# Mutating a minibinder against a Pseudomonas DUF4123 protein

The starting design is a 68-residue minibinder whose three helices, and the loop after the first, rest against a DUF4123 domain-containing protein from Pseudomonas. All structures and binding changes here are computed, with nothing measured in the lab.

Target: MSDKHFSGALLLDGAAFDDVTRWTYDHYSDVTPLLLFRGTDYAPIAEAGPVLIGTSPGSPIHRHWQSGSNGLSDAVWLESTTPTQVLFASLQRRSRVLAPDGREFWLRLGIAGPLRNAWKAGLQWPDGFWYGVSRVWLHHEGITHCAWDNPIPRFDCTRPTTNPLEAQLVLDWPLLQALSVTDPQEVD

Starting design: MKEEKEEQKEILKVLKSMKNKEIYGFQYDVLKRYLKKKFGKDSPVYKEFVKLMEEYAKDYEEFKELIR

In silico complex, binder last:
């Protein structure tokens, strides 16, 4: 595989923002936030879902992510081997997955916490899950870590479908447990 | 206002169309906090979401048993 020079991408979750689209444009003039649920049955909640921002290593938003500033320490940095629009489609197809018993789960890949749980547990993703991505980077304890290195970034274990949110991937129970575990929270 | 009320209706339609198995653990907490912050704890969408999640609670406990 002949690789181009890498560009990057930031994966955010819009639920962490009052208005993630406005926030992005207010802080970064040269990026475009791509809402993964736009153009799908989940479009009404797209502002509360995963957001992909294509950018370059060393850009202002990448530097803010690296330093954990501007509210970005809970975002995920992707070293990408594919154009942002191809990565968008790839990640869109990973937004829903299957359990071994056929249950479907919605993944929020733009929040580092669940991914960090999987990383700390030493868990691996199925081959082809991270199509278009060479490395996945997360913050942990004040520094950035390469959580997963993908040696086969050109392998896509999914295919395009008429419903881009159709679940195509089965994740094993340990990985699903790490990605799904949270505490109920009392709210006023 | 009418636009906010229509937005809440569209969001609730999506949430009601989801299978309860698509809203486990982390998704529930994130969406609950988002809806409360955006629309308030007294809003129709927040109240209905909490009610739906109470209905899904036993399925969540079943899920925890399956992944143990």
């Amino acid at each position: 595989m002949s690789d181009k020079h890498f560009s990057g991408a930031l994966l955010l979750d819009g639920a962490a923002f009052d208005d993630v689209t406005r926030w992005t444009y207010d802080h970064y003039s040269d990026v475009t936030p791509l809402l993964l649920f736009r153009g799908t049955d989940y479009a009404p909640i797209a502002e509360a879902g995963p957001v992909l921002i294509g950018t370059s290593p060393g850009s202002p938003i990448h530097r803010h992510w690296q330093s954990g500033s501007n509210g970005l320490s809970d975002a995920v940095w992707l070293e990408s081997t594919t154009p942002t629009q191809v990565l968008f489609a790839s990640l869109q197809r990973r937004s829903r997955v299957l359990a071994p018993d056929g249950r479907e789960f919605w993944l929020r890949l733009g929040i580092a916490g669940p991914l960090r749980n999987a990383w700390k547990a030493g868990l691996q993703w199925p081959d082809g899950f991270w199509y278009g991505v060479s490395r996945v980077w997360l913050h942990h304890e004040g520094i950035t870590h390469c959580a997963w290195d993908n040696p086969i970034p050109r392998f896509d274990c999914t295919r395009p479908t008429t419903n881009p949110l159709e679940a195509q991937l089965v994740l094993d129970w340990p990985l699903l447990q790490a990605l799904s575990v949270t505490d109920p929270q009392e709210v006023d | 206002m009418k636009e906010e009320k229509e937005e809440q209706k569209e969001i609730l339609k999506v949430l009601k169309s989801m299978k309860n198995k698509e809203i486990y653990g982390f998704q529930y907490d994130v969406l609950k906090r988002y809806l409360k912050k955006k629309f308030g704890k007294d809003s129709p969408v927040y109240k209905e979401f909490v009610k739906l999640m109470e209905e899904y609670a036993k399925d969540y406990e079943e899920f925890k048993e399956l992944i143990r």

Helix 1 lies on target Tyr42, Pro44 and Ile45, and the loop meets target Arg103, Phe105 and Ser180. Helix 2 covers target Ala15, Trp106 and Ile111, while helix 3 reaches target Trp173.

Each trial alters the template, meaning the best design so far. Mutated residues are the binder's, and the partners they touch are the target's.

## Trial 1: Glu22 to Lys, Tyr34 to Trp

Glu22 grazes Glu104, and Tyr34 rests on Ala15 and Ala48. Would swapping in this variant improve the design?

Result: Yes, a predicted improvement, and it becomes the template. Trp34 adds contact with Glu47 and a hydrogen bond to the Phe17 backbone. Lys22 stays peripheral, so the larger ring is the likelier contributor.

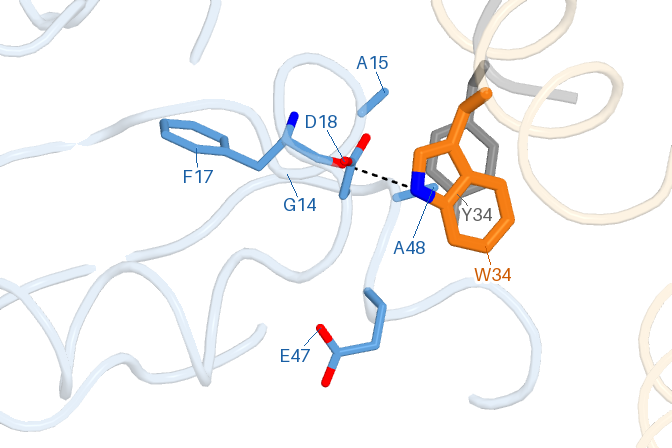
Tyr34 to Trp near target Ala15, Phe17 and Glu47, with the old side chain gray, the new orange and target residues blue. Dashes in these pictures mark polar contacts in a single prediction; some don't hold up in repeat predictions, and the text doesn't count them.

## Trial 2: Val30 to Phe, Lys37 to Arg

Val30 touches Ala15 and Ile111, and Lys37 forms a salt bridge with Asp18. Good idea or bad for binding?

Result: Neither; predicted binding holds steady. Phe30 keeps only Ile111. Arg37 retains the bridge and bonds to the Ala15 and Phe17 backbones, but binder Trp34 loses its hydrogen bond, perhaps an even trade.

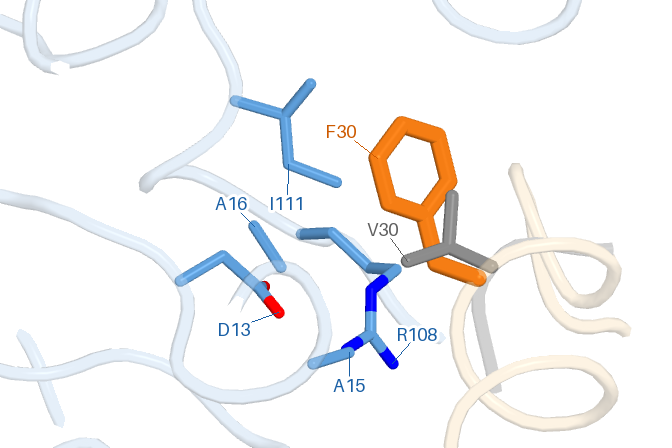
Val30 to Phe near target Ala15 and Ile111.

## Trial 3: Val30 to Phe, Phe63 to Tyr

Val30 meets Ala15 and Ile111, while Phe63 lies on Trp173 and Gln177. Is this variant worth pursuing?

Result: Not for binding, which is modelled as about unchanged. Tyr63 gains a hydrogen bond to Asp101, possibly offset by binder Phe26 losing its backbone bond to Trp106.

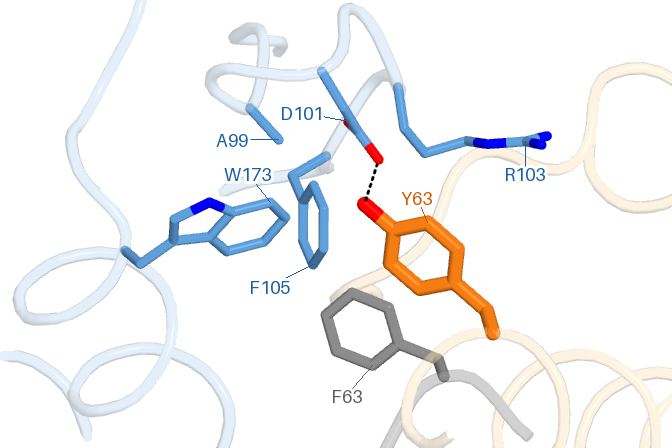
Phe63 to Tyr near target Asp101 and Trp173, with the old binder laid onto the new pose.

## Trial 4: Tyr24 to Trp, Tyr60 to Arg

Tyr24 touches Arg103 and Phe105 and pairs its backbone with Glu104 and Trp106. Tyr60 hydrogen-bonds to Ser180. Gain, loss or neutral?

Result: Neutral, as computed. Trp24 preserves the backbone pairing and Phe105 contact. Arg60 gives up Ser180, suggesting that link is dispensable.

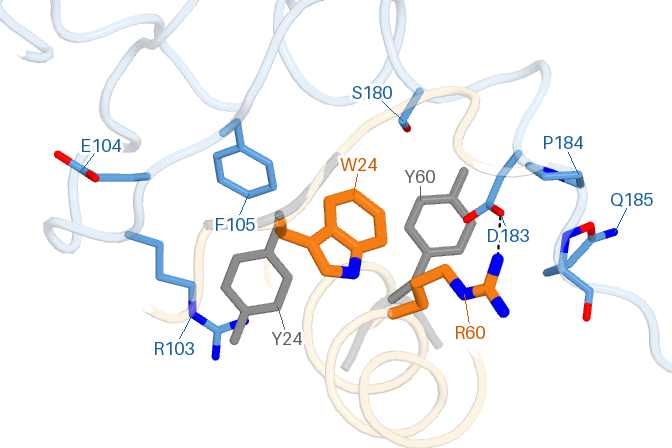
Tyr24 to Trp and Tyr60 to Arg near target Phe105 and Ser180.

## Trial 5: Trp34 to Leu, Phe63 to Val

Trp34 covers Ala15, Glu47 and Ala48 and bonds to Phe17; Phe63 meets Trp173 and Gln177. If built, would this variant beat the template?

Result: Probably not; it is predicted to fall far short. Leu34 reaches only Ala48, and Val63 shifts to Arg103 and Phe105. The smaller side chains plausibly leave too much surface uncovered.

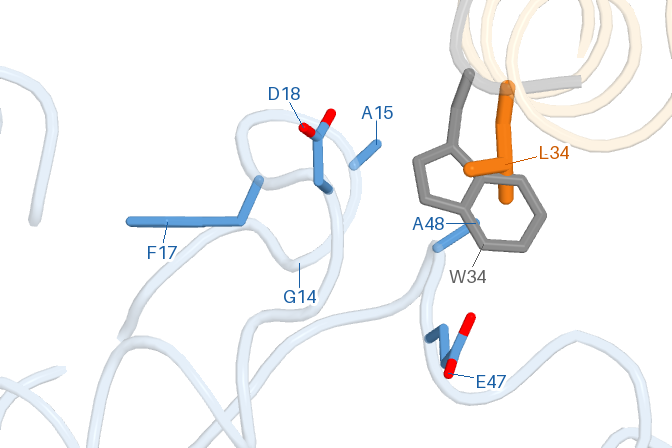
Trp34 to Leu near target Ala15, Glu47 and Ala48.

## Trial 6: Ile11 to Leu, Ile23 to Leu

Ile11 sits on Pro44 and Ile45, and Ile23 on Arg96 and Glu104. Do these mutations damage the interface?

Result: Yes, predicted binding suffers. Leu11 keeps its partners and Leu23 gains Tyr42, Phe105 and Trp106, but binder Phe26 loses its backbone bond. Different branching at position 23 may displace the loop.

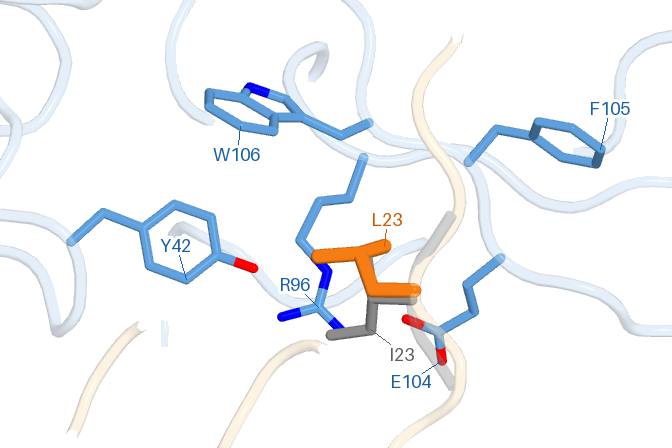
Ile23 to Leu near target Tyr42, Arg96 and Trp106.

## Trial 7: Gln27 to Ile, Lys37 to Asn

Gln27 touches Ile111 and Pro114 and hydrogen-bonds to the Leu179 backbone; Lys37 pairs with Asp18. Would this swap improve on the template?

Result: No, a predicted setback. Ile27 turns to target Phe37 and Trp106, and uncharged Asn37 hardly reaches Asp18. Either lost polar link could be responsible.

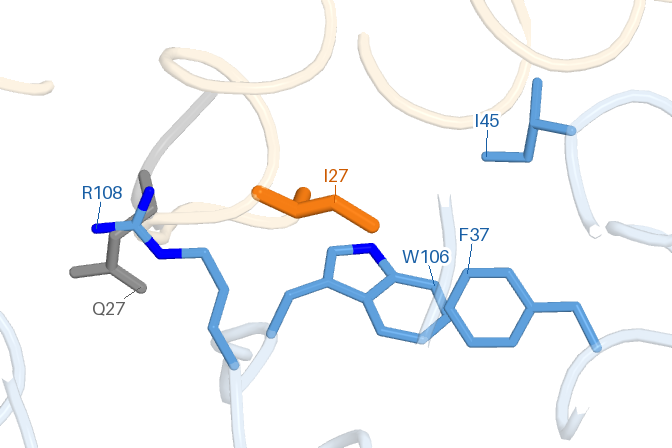
Gln27 to Ile near target Phe37 and Trp106, with the old binder laid onto the new pose.

## Trial 8: Phe26 to Trp, Gln27 to Ile

Phe26 nestles among Phe105, Leu107, Leu176, Leu179 and Ser180, while Gln27 bonds to Leu179. Good idea or bad?

Result: Bad idea; modelled binding drops. Trp26 moves toward Arg108 and Pro114 and loses the backbone bond to Trp106, suggesting it is too bulky. The Ile27 side chain also cannot hydrogen-bond.

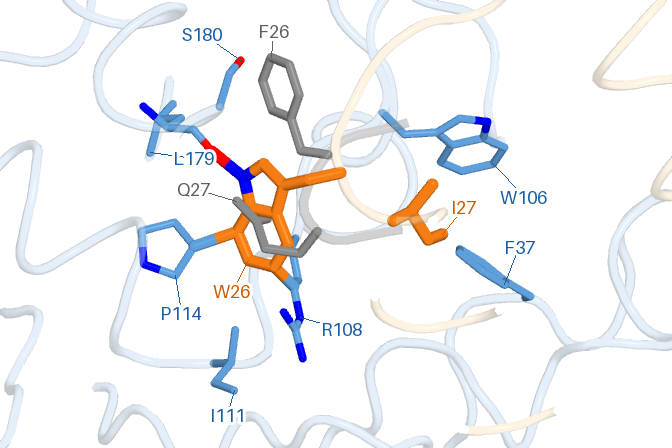
Phe26 to Trp and Gln27 to Ile near target Trp106, Arg108 and Leu179.

## Trial 9: Tyr24 to Phe, Phe63 to Ser

Tyr24 lies against Arg103 and Phe105, and Phe63 against Trp173 and Gln177. Is this pair worth pursuing?

Result: Not for binding; the prediction hardly moves. Phe24 keeps the backbone pairing, and Ser63 only brushes Arg103. The ring at 63 seems optional here, which points to Trp34 as the larger loss in trial 5.

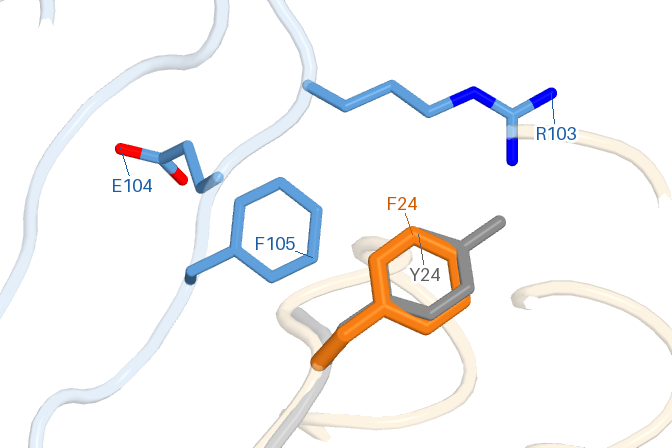
Tyr24 to Phe near target Arg103, Glu104 and Phe105.

## Trial 10: Glu10 to Gln, Phe26 to Leu, Ile67 to Ala

Glu10 touches Pro44, Phe26 occupies the hydrophobic patch around Leu107, and Ile67 meets Trp173 and Gln177. Gain, loss or neutral?

Result: A predicted gain, and all three mutations join the template. Gln10 and Ala67 keep the same partners, while Leu26 retains the backbone bond and most of the patch. Binder Gln27 gains a bond to the Arg108 backbone, and binder Glu62 a salt bridge with Arg103. Leucine may seat the loop better, though its effect is not isolated.

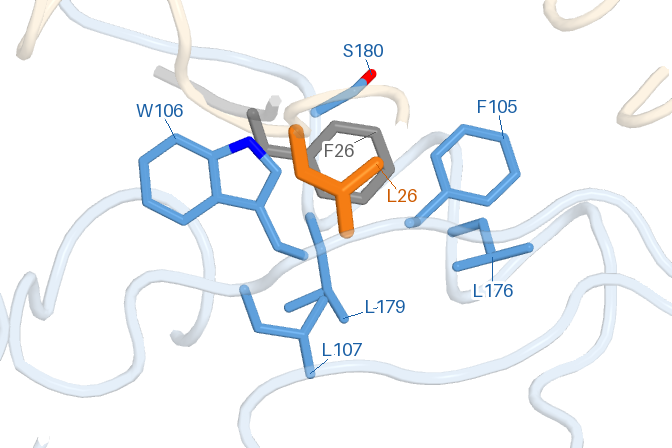
Phe26 to Leu near target Phe105, Leu107 and Leu179.

## Trial 11: Gln27 to Asn, Glu62 to Arg, Phe63 to Tyr

Gln27 bonds to the Arg108 and Leu179 backbones, Glu62 pairs with Arg103, and Phe63 touches Arg103, Phe105 and Trp173. Would this variant outbind the template?

Result: Probably not; it is expected to fall short. Asn27 bonds only to Leu179, Arg62 loses the salt bridge, and Tyr63 keeps only Trp173. The shorter amide and reversed charge may both matter.

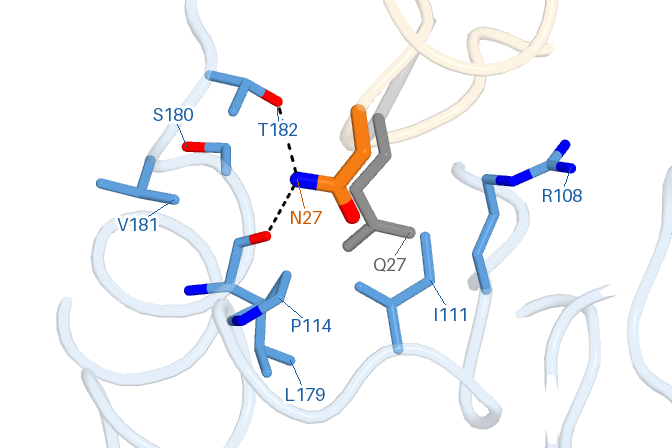
Gln27 to Asn near target Arg108 and Leu179.

## Trial 12: Ile23 to Trp, Phe63 to Gln, Lys64 to Tyr

Ile23 contacts Arg96, Glu104 and Trp106; Phe63 spans Arg103, Phe105 and Trp173; Lys64 touches Gln177. Is the interface harmed?

Result: Yes, predicted binding suffers badly. Trp23 meets only Tyr42 and Trp106, Gln63 keeps only Arg103, and Tyr64 finds no lasting partner. Bulk in the loop may compound a looser helix 3.

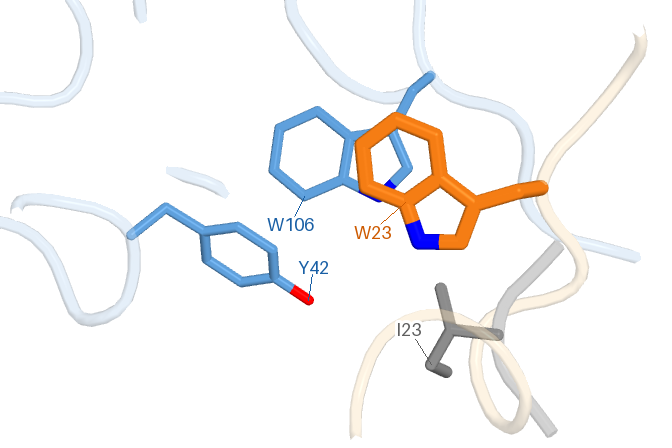
Ile23 to Trp near target Tyr42 and Trp106, with the old binder laid onto the new pose.

## Trial 13: Gln27 to Ala, Ala67 to Asn

Gln27 links Arg108 and Leu179, and Ala67 rests on Trp173 and Gln177. Would adopting this variant improve the design?

Result: No, a computed setback. Ala27 makes neither hydrogen bond, and Asn67 keeps only Trp173. The missing glutamine amide is the likelier cause.

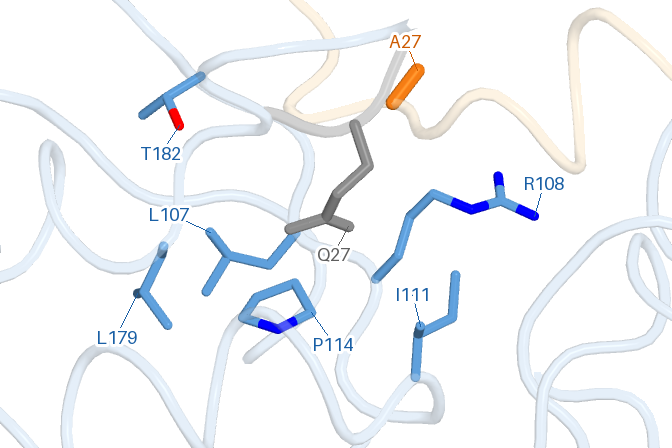
Gln27 to Ala near target Arg108 and Leu179.

## Trial 14: Leu26 to Ser, Arg33 to Lys

Leu26 sits against Phe105, Leu107, Leu179 and Ser180, while Arg33 skims Asp183. Good idea or bad?

Result: Bad idea; predicted affinity drops. Both new residues make only glancing contact. Since position 33 is marginal either way, the cost probably comes from small, polar serine vacating the hydrophobic patch.

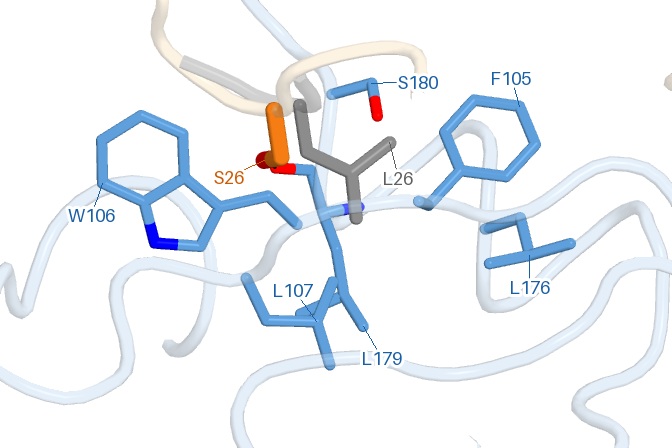
Leu26 to Ser near target Phe105, Leu107 and Leu179.

## Trial 15: Leu31 to Ile, Phe63 to Tyr, Lys64 to Met

Leu31 leans on Trp106, Phe63 on Arg103, Phe105 and Trp173, and Lys64 on Gln177. Is this combination worth pursuing?

Result: No, it is predicted to bind worse. Tyr63 adds a bond to Asp101 and Met64 keeps Gln177, but Ile31 leaves Trp106. That loss may contribute, along with the broken links from binder Gln27 to Arg108 and binder Glu62 to Arg103.

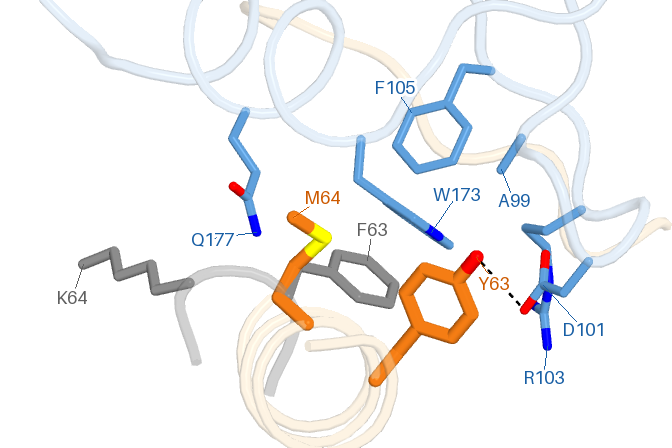
Phe63 to Tyr and Lys64 to Met near target Asp101 and Gln177, with the old binder laid onto the new pose.

## Trial 16: Lys21 to Arg, Val30 to Phe, Lys37 to Arg

Lys21 has no stable partner, Val30 touches Arg108 and Ile111, and Lys37 pairs with Asp18. Gain, loss or neutral?

Result: A predicted loss. Arg21 pairs with Glu104 but approaches positively charged Arg96. The other two mutations are neutral together on the earlier template, so repulsion is a plausible cause.

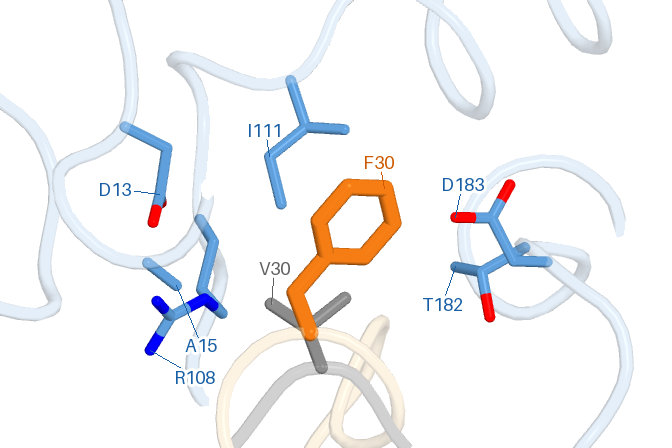
Val30 to Phe near target Arg108 and Ile111.

## Trial 17: Ile23 to Met, Leu26 to Val

Ile23 contacts Arg96, Glu104 and Trp106, and Leu26 covers the Leu107 patch. If made, would this variant beat the template?

Result: Probably not; modelled binding falls far short. Met23 only grazes Trp106, Val26 slips toward Pro114, and binder Tyr24 loses its backbone pairing. The loop appears to come unseated.

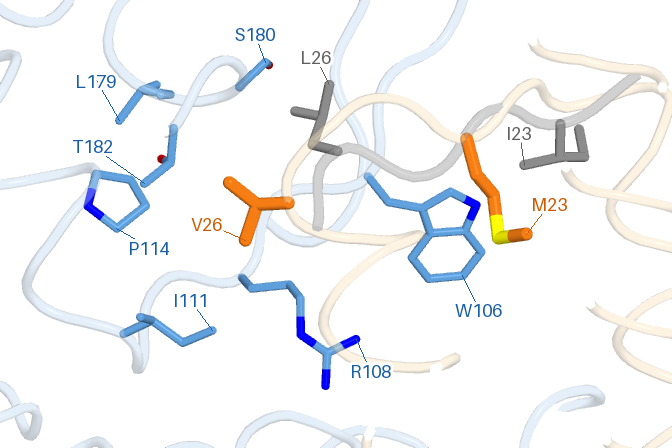
Ile23 to Met and Leu26 to Val near target Trp106 and Pro114, with the old binder laid onto the new pose.

## Trial 18: Gln27 to Ile, Arg33 to Asn, Phe63 to Tyr

Gln27 bonds to Arg108 and Leu179, Arg33 brushes Asp183, and Phe63 meets Arg103, Phe105 and Trp173. Do these mutations damage the interface?

Result: Yes, predicted binding suffers greatly. Asn33 bonds to Gln185 and Tyr63 trades Arg103 for Ser180, but Ile27 loses both hydrogen bonds, and binder Tyr28 and Leu31 no longer press against Trp106. Losing glutamine is the likeliest cause.

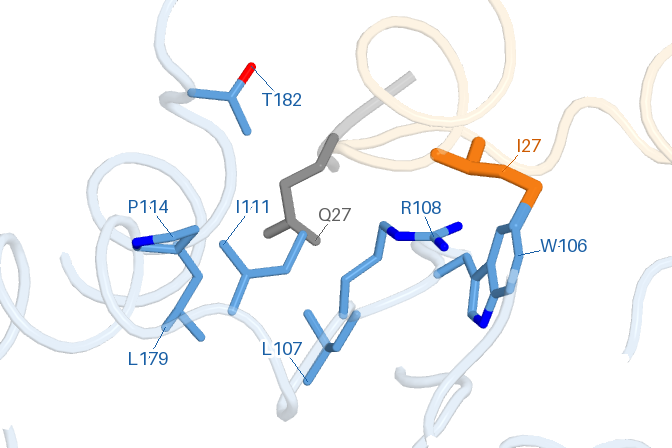
Gln27 to Ile near target Arg108 and Leu179.

## The final design

The best design comes from trial 10 and is predicted to bind far better than the start. It carries Glu10 to Gln, Glu22 to Lys, Phe26 to Leu, Tyr34 to Trp and Ile67 to Ala.

Final sequence: MKEEKEEQKQILKVLKSMKNKKIYGLQYDVLKRWLKKKFGKDSPVYKEFVKLMEEYAKDYEEFKELAR

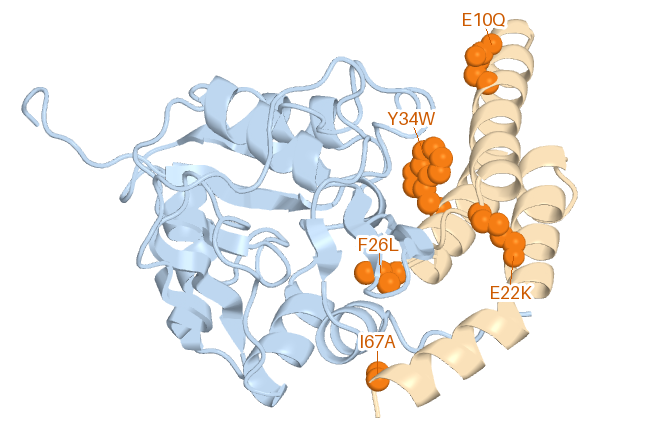
The final complex, with the target pale blue, the binder pale orange and side chains that differ from the start as orange spheres.

## What this target wants

The predictions favor a binder loop whose backbone, at positions 24 and 26, pairs with the target strand at Glu104 and Trp106. They prefer isoleucine at 23, leucine at 26 for the hydrophobic patch, and glutamine at 27 to reach the Arg108 and Leu179 backbones. Beyond the loop, they favor Leu31 against target Trp106, a broad tryptophan at 34, and salt bridges from positions 37 and 62 to target Asp18 and Arg103. Binder position 24 accepts other aromatic rings, and 60 and 63 show some tolerance.

The predictions discourage reshaping position 23, placing tryptophan, serine or valine at 26, replacing Gln27, and bringing positive charge near target Arg96. Because every trial combines mutations, these preferences remain inferences.